The target is the bacterial chromosomal replication initiation ATPase DnaA.

Target sequence: MTARQIAMYLCRELTDLSTPRIASVFGGRDRETVERADRKIRNLMAERRSIYNQMTELTLRVKDAGG

Starting nanobody, numbered sequentially along the chain: EVQLVESGGGLVQPGGSLRLSCAASGRTISTYAMAWFRQAPGQEREFVAGIGGNPGPILYADSVRGRFTNSRDNSKNTLYLQMNSLRAEDTAVYYCAAARDGRLKGVTSPDRPDYWGQGTLVTVSS

The predicted pose of the binder on its target:
Amino acid sequence: MTARQIAMYLCRELTDLSTPRIASVFGGRDRETVERADRKIRNLMAERRSIYNQMTELTLRVKDAGG
Amino acid sequence: EVQLVESGGGLVQPGGSLRLSCAASGRTISTYAMAWFRQAPGQEREFVAGIGGNPGPILYADSVRGRFTNSRDNSKNTLYLQMNSLRAEDTAVYYCAAARDGRLKGVTSPDRPDYWGQGTLVTVSS
């Protein structure tokens, strides 16, 4: 998984940005790219405990920084 | 429709522990985002802990981080809050909340959740 995929996932989890808006923020990508990234990250979290823990920690750090 | 019922509240001394449960009925809630909120007298309802739709990350308010543990048992359709090292300022009515879109953003403020429970009172006093 890439840093861009992680960022797209976190935008969907933590913000009110629409899928088209998220796609625009990441260089004019289309909506399906955001959906694929979200699905990939969620699948990895379901399959690998270490990735789930990493994403949970990242979610907390992003929320604290924004908060 | 989803109905949320909280239980497990009570009176406890400072430093003590309680475990809250939020049983859901009507629908399976594994894909919903869920959270605990609390409201002390004269205060606004505030976020305590949340969990995204399965699989989803867990988020805590700063004031409870390290002391409270949020977890979900999908087989029992139930959300739990384990509260340790309780303090007087934790005294509040605790509410369970859920959001259909499955994202933490839907349960991190009190105006967002789709469903609310009736609340369970936690009193921390000597």

All structures here were computed rather than measured, as was every verdict on whether a change helped or hurt binding.

Swapped into the starting nanobody, N54F and I58V boosted predicted binding. In CDR2, N54 had only grazed the target's R42, whereas F54 made a backbone hydrogen bond to it and rested against A46. V58, like the isoleucine before it, only skimmed the target. The added contact at 54 seemed the likelier source of the gain, though neither substitution was tested alone. This variant became the parent, the design on which further substitutions were made.

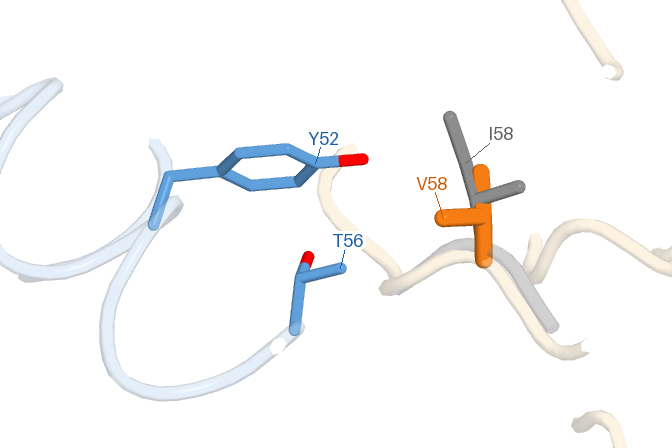
I58V near the target's Y52 and T56, with the old side chain in gray, the new one in orange and target residues in blue. Each close-up shows one of several predicted models, with close polar atoms joined by dashes; the text counts only contacts that most of the models share.

Here's the takeaway for G56S with L104F: predicted binding deteriorated. S56 kept the backbone hydrogen bond to the target's Y52. In CDR3, however, L104 had nestled against the target's E13 and L14, and the phenylalanine lay against T59 instead, giving up a backbone-to-backbone hydrogen bond with E13. The binder's P57 also lost contacts, suggesting that the ring fitted poorly between the loops and the target.

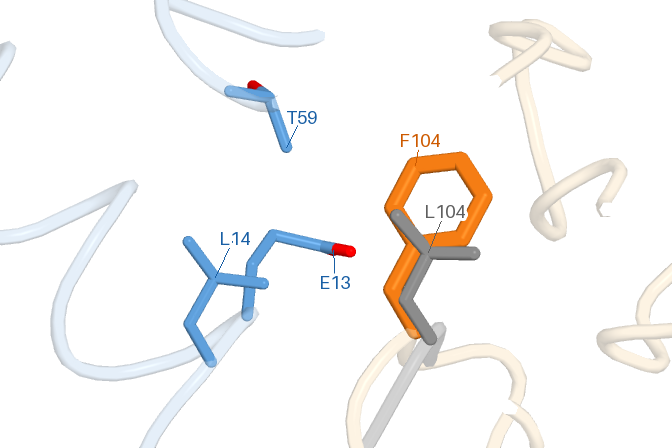
L104F with the target's E13, L14 and T59.

The predicted effect of L104F with R112Q was strongly unfavorable. This time F104 kept its hydrogen bonds to the target's E13, but again left L14, now reaching K63. Neutral Q112 could not replace the salt bridge from CDR3's R112 to the target's D16, and the binder's R103 lost its own bridge to E13. Losing those charge pairs may explain the steeper drop.

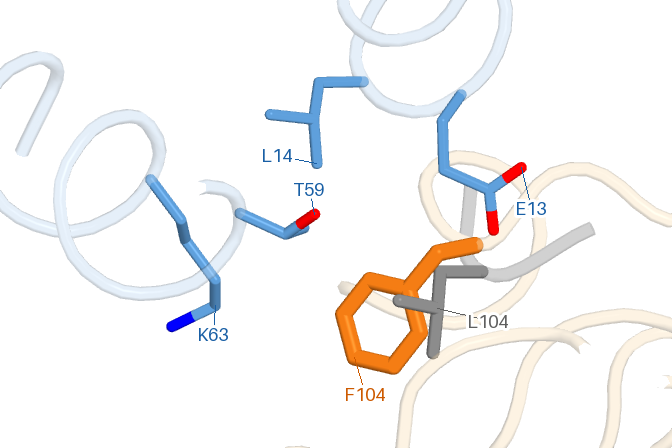
L104F with the target's E13, L14, T59 and K63.

Introduced together, P55G and R112E severely impaired predicted binding, and the nanobody could no longer be placed reliably. CDR2's P55 had sat against the target's R42, M45 and A46, and glycine offered neither its nonpolar ring nor its rigidity. E112 put a negative charge where arginine had paired with the target's D16. Either could have been costly.

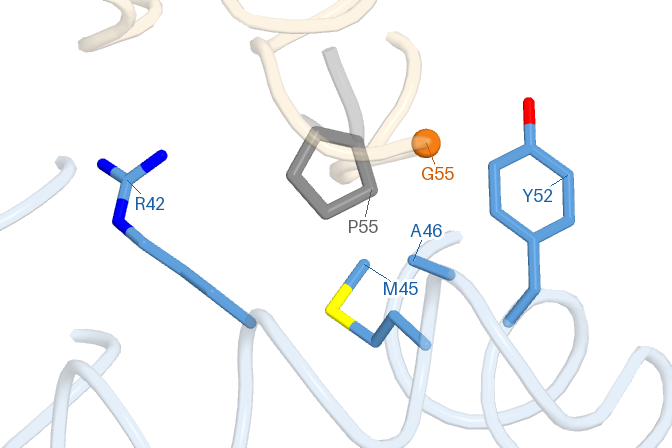
P55G with the target's R42, M45, A46 and Y52.

For G52I with L59Y, the verdict was much weaker predicted binding, with no trustworthy pose. In CDR2, G52 had lain just within reach of the target's E13, while L59 leaned on L60 and K63. Both substitutions added bulk, so crowding was a plausible cause.

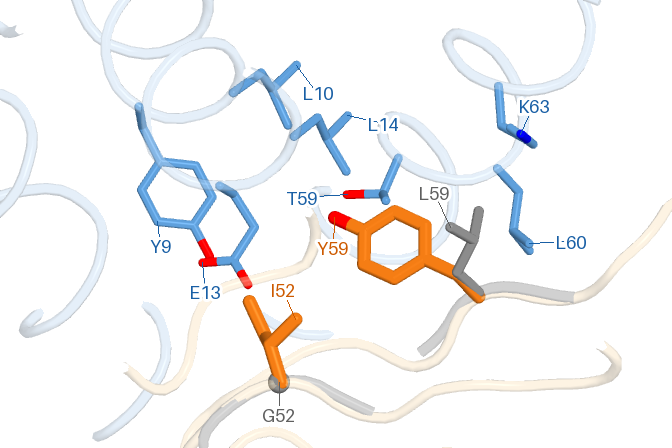
L59Y and G52I laid onto the parent's pose, near target residues including E13, L14, L60 and K63.

The computed effect of G52R with R103F was also very unfavorable, leaving the binding mode uncertain. CDR3's R103 had formed salt bridges with the target's E13 and D38, despite the like charges of R12 and R42 nearby. Phenylalanine could not make those bridges, and arginine at 52 may have needed room that glycine had not.

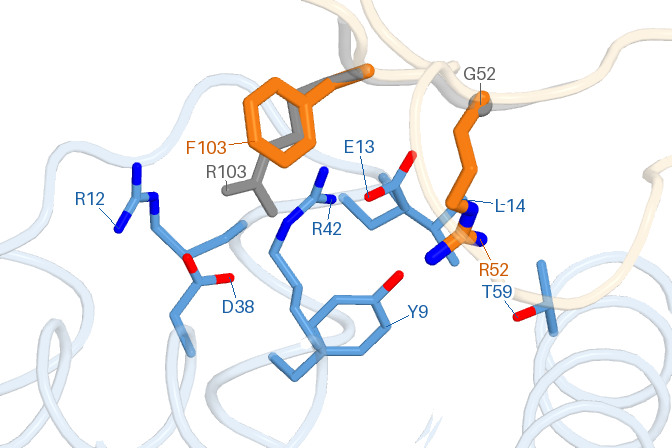
R103F and G52R laid onto the parent's pose, near target residues including R12, E13, D38 and R42.

Placed in the parent, I29T and L59V strengthened predicted binding. Position 29, in CDR1, made no lasting contact with the target before or after. The smaller V59 still touched the target's L60 and K63, and the framework residue R65 regained a contact with L60 that the starting design had made. Valine may have left it more room, but the contacts did not clearly explain the gain. Both substitutions were carried forward.

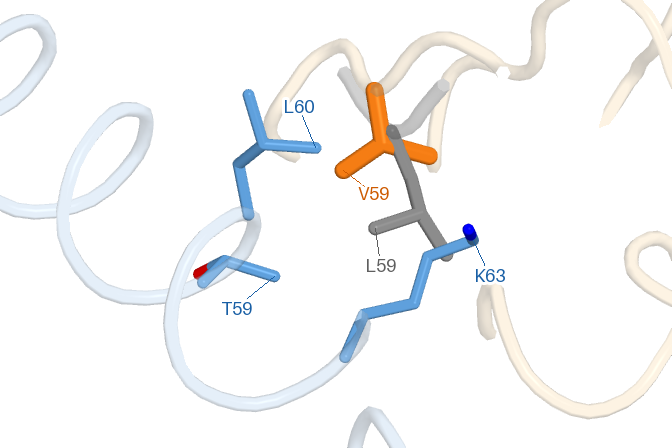
L59V with the target's T59, L60 and K63.

With F54Q and V58S, the upshot was a large drop in predicted binding. Q54 held no steady contact, losing both the backbone hydrogen bond to the target's R42 and the packing against A46. S58 brushed the target's Y52 and T56 much as valine had. That pointed toward position 54, although serine could also have unsettled the loop.

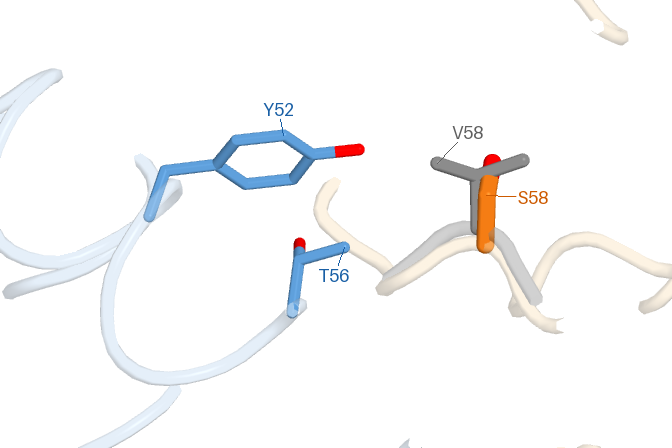
V58S with the target's Y52 and T56.

P55E with L104F had a strongly unfavorable predicted effect and gave no dependable pose. Glutamate brought a charge to the largely nonpolar spot that proline had occupied by the target's M45 and A46. Any attraction to nearby R42 was apparently not enough to rescue a variant that also lacked the leucine at 104.

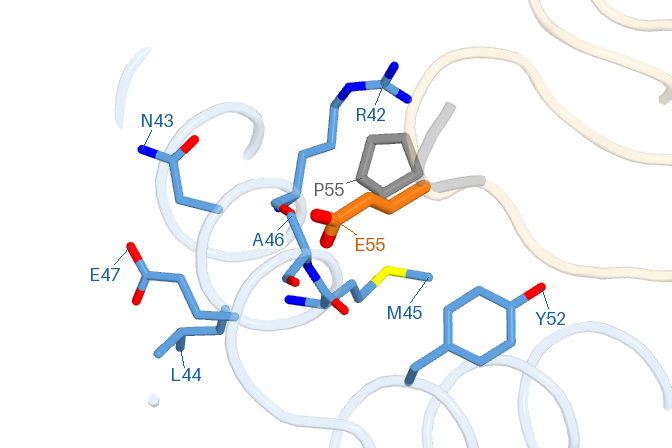
P55E laid onto the parent's pose, near target residues including R42, M45, A46 and Y52.

Swapping in F54Y and L104K sharply reduced predicted binding, and the placement became unreliable. Tyrosine added only a hydroxyl to the ring beside the target's A46, while lysine replaced a branched hydrophobic contact with the target's E13 and L14 by a flexible, charged chain. Having an acidic neighbor did not appear to make 104 a good site for a positive charge.

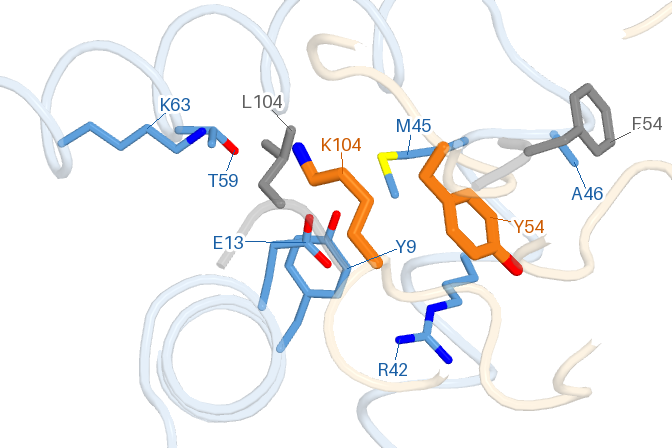
F54Y and L104K with target residues including E13, R42, M45 and A46.

Here's how G56K with D101E came out: predicted binding improved. K56 preserved the backbone hydrogen bond to the target's Y52, and CDR3 position 101 had no stable target contact with either side chain. The gains lay elsewhere: the binder's F54 settled against R42, its R65 formed a salt bridge with E57, and its K105 hydrogen-bonded to the backbone of T15, while its P57 shed contacts. The benefit may therefore have been indirect. This variant became the new parent.

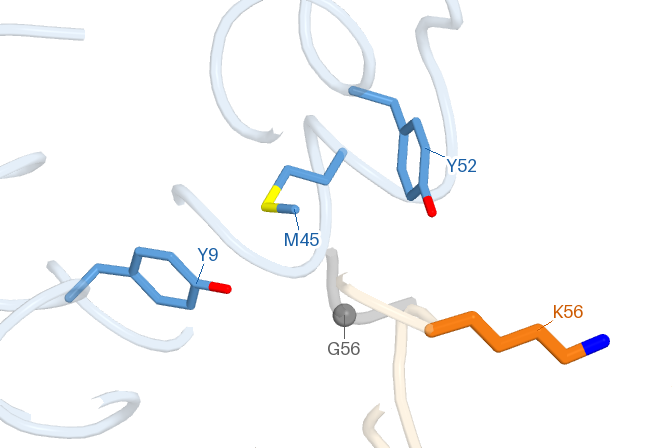
G56K with the target's Y9, M45 and Y52.

The modelled effect of P55I with L104Y was heavily unfavorable, and no convincing pose emerged. Isoleucine kept position 55 nonpolar, but could not constrain the backbone as proline had beside the target's R42, M45 and A46. Tyrosine again put a ring where leucine had met the target's E13 and L14. Shape may have mattered at these sites as much as hydrophobicity.

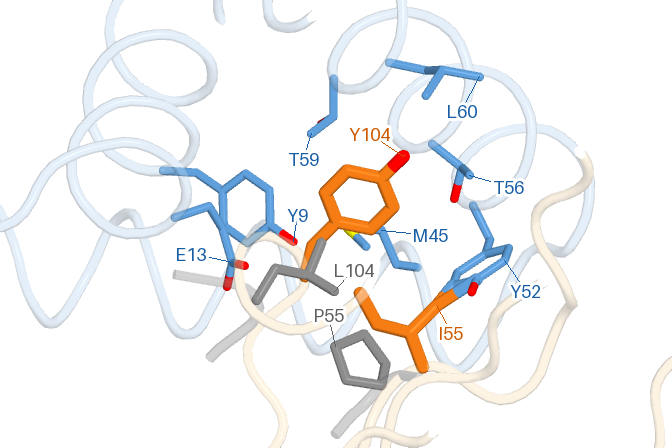
P55I and L104Y with target residues including Y9, E13, M45 and Y52.

Made in the parent, P55G and V59L greatly weakened predicted binding. The nanobody shifted: G55 had no steady contact, L59 met the target's L14 instead of L60 and K63, and K56 lost its hydrogen bond to the target's Y52. Because leucine at 59 had suited the original pose in earlier designs, the missing proline was the stronger suspect.

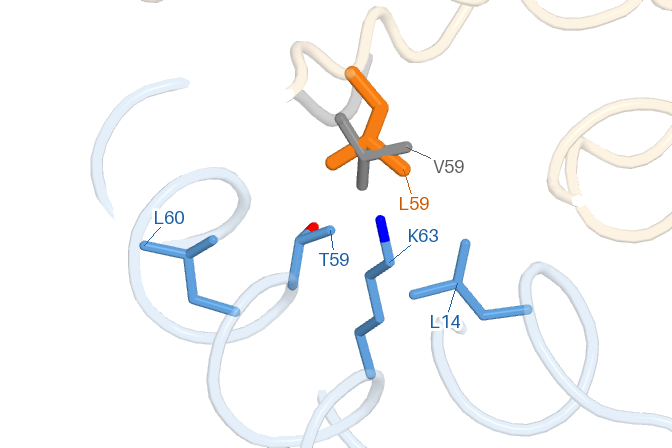
V59L with the target's L14, T59, L60 and K63.

The takeaway for F54Y with R112H was a steep fall in predicted binding, with the pose left unresolved. Histidine, shorter than arginine and mostly neutral, was a poor prospect for the salt bridge to the target's D16. Tyrosine's hydroxyl might also have disturbed the fit against the target's R42 and A46, but the effects could not be separated.

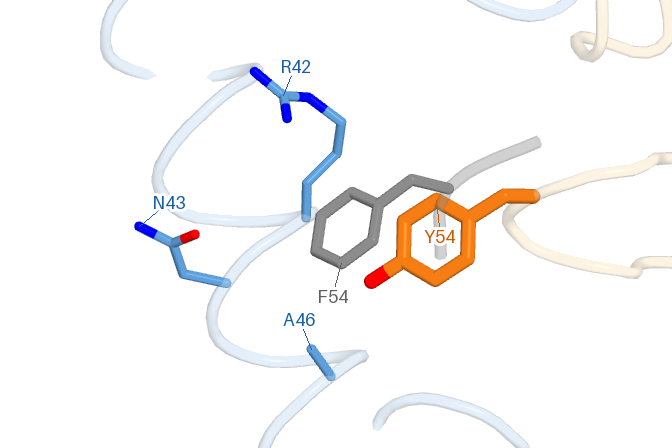
F54Y with the target's R42, N43 and A46.

F54G with L104Y registered as strongly unfavorable for predicted binding and yielded no credible placement. Glycine removed the ring that had covered the target's R42 and A46, while tyrosine enlarged the side chain beside its E13 and L14. Hydrophobic contacts in both CDR2 and CDR3 were thus probably disrupted at once.

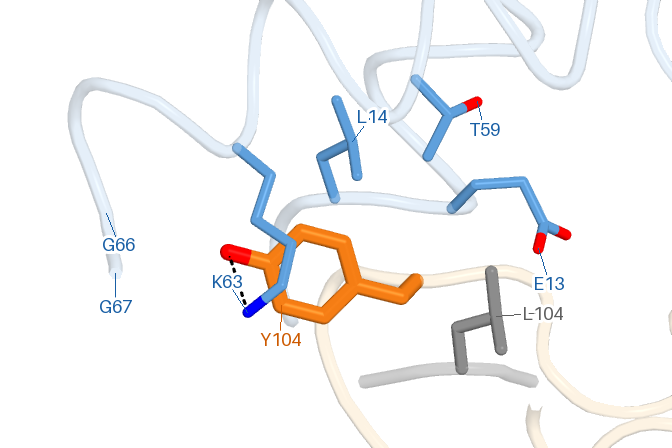
L104Y with target residues including E13, L14, T59 and K63.

Substituted into the parent, P55R and R103K badly impaired predicted binding, again without a reliable pose. R55 would have brought a positive charge close to the target's R42. K103 kept its charge but lacked arginine's broad guanidinium group, which may have been needed to reach both E13 and D38 on the target.

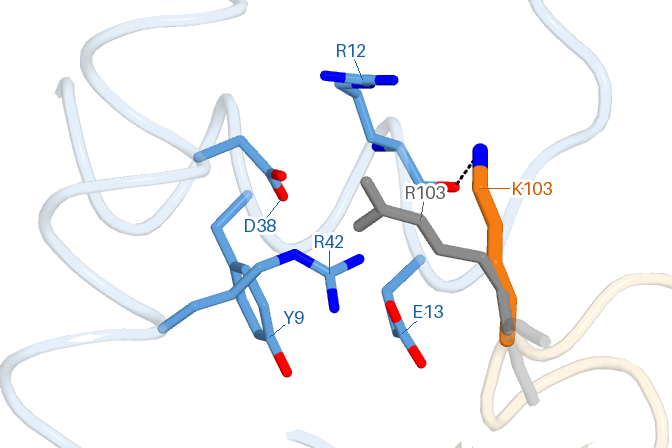
R103K with the target's Y9, R12, E13, D38 and R42.

The best design overall combined I29T, N54F, G56K, I58V, L59V and D101E. It was predicted to bind far better than the starting nanobody, with a confidently modelled interface.

Final sequence: EVQLVESGGGLVQPGGSLRLSCAASGRTTSTYAMAWFRQAPGQEREFVAGIGGFPKPVVYADSVRGRFTNSRDNSKNTLYLQMNSLRAEDTAVYYCAAAREGRLKGVTSPDRPDYWGQGTLVTVSS

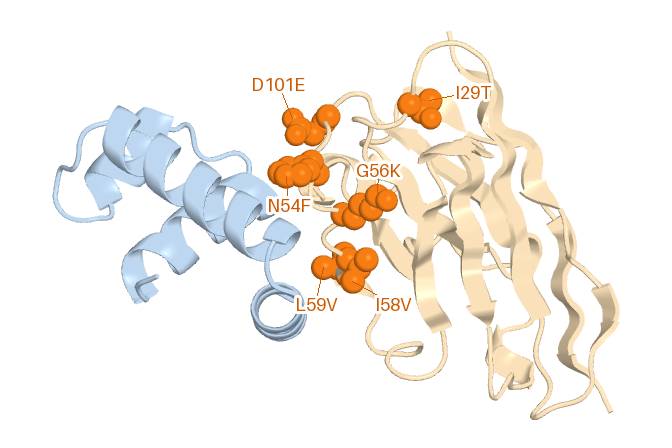
The final complex, with the target in pale blue, the binder in pale orange and the side chains that differ from the start as orange spheres.

Since the substitutions always came in pairs, the lessons for individual positions remained inferences. In CDR2, the predictions favored phenylalanine at 54 and proline at 55 against the target's helical R42, M45 and A46, with a compact valine at 59 against its L60 and K63. Position 56 reached the target's Y52 through the backbone and accepted lysine. In the framework, R65 paired with the target's E57 and D64.

In CDR3, the predictions favored arginine at 103 for the target's E13 and D38, leucine at 104 for E13 and L14, and arginine at 112 for D16, with the binder's K105 hydrogen-bonding to the backbone of E13 and T15. They argued against replacing P55 or either of these arginines, putting an aromatic or lysine at 104, trading F54 for a smaller or more polar residue, or adding bulk at 52. What this target appeared to want was closely fitted nonpolar side chains, supported by arginines that could reach its acidic residues.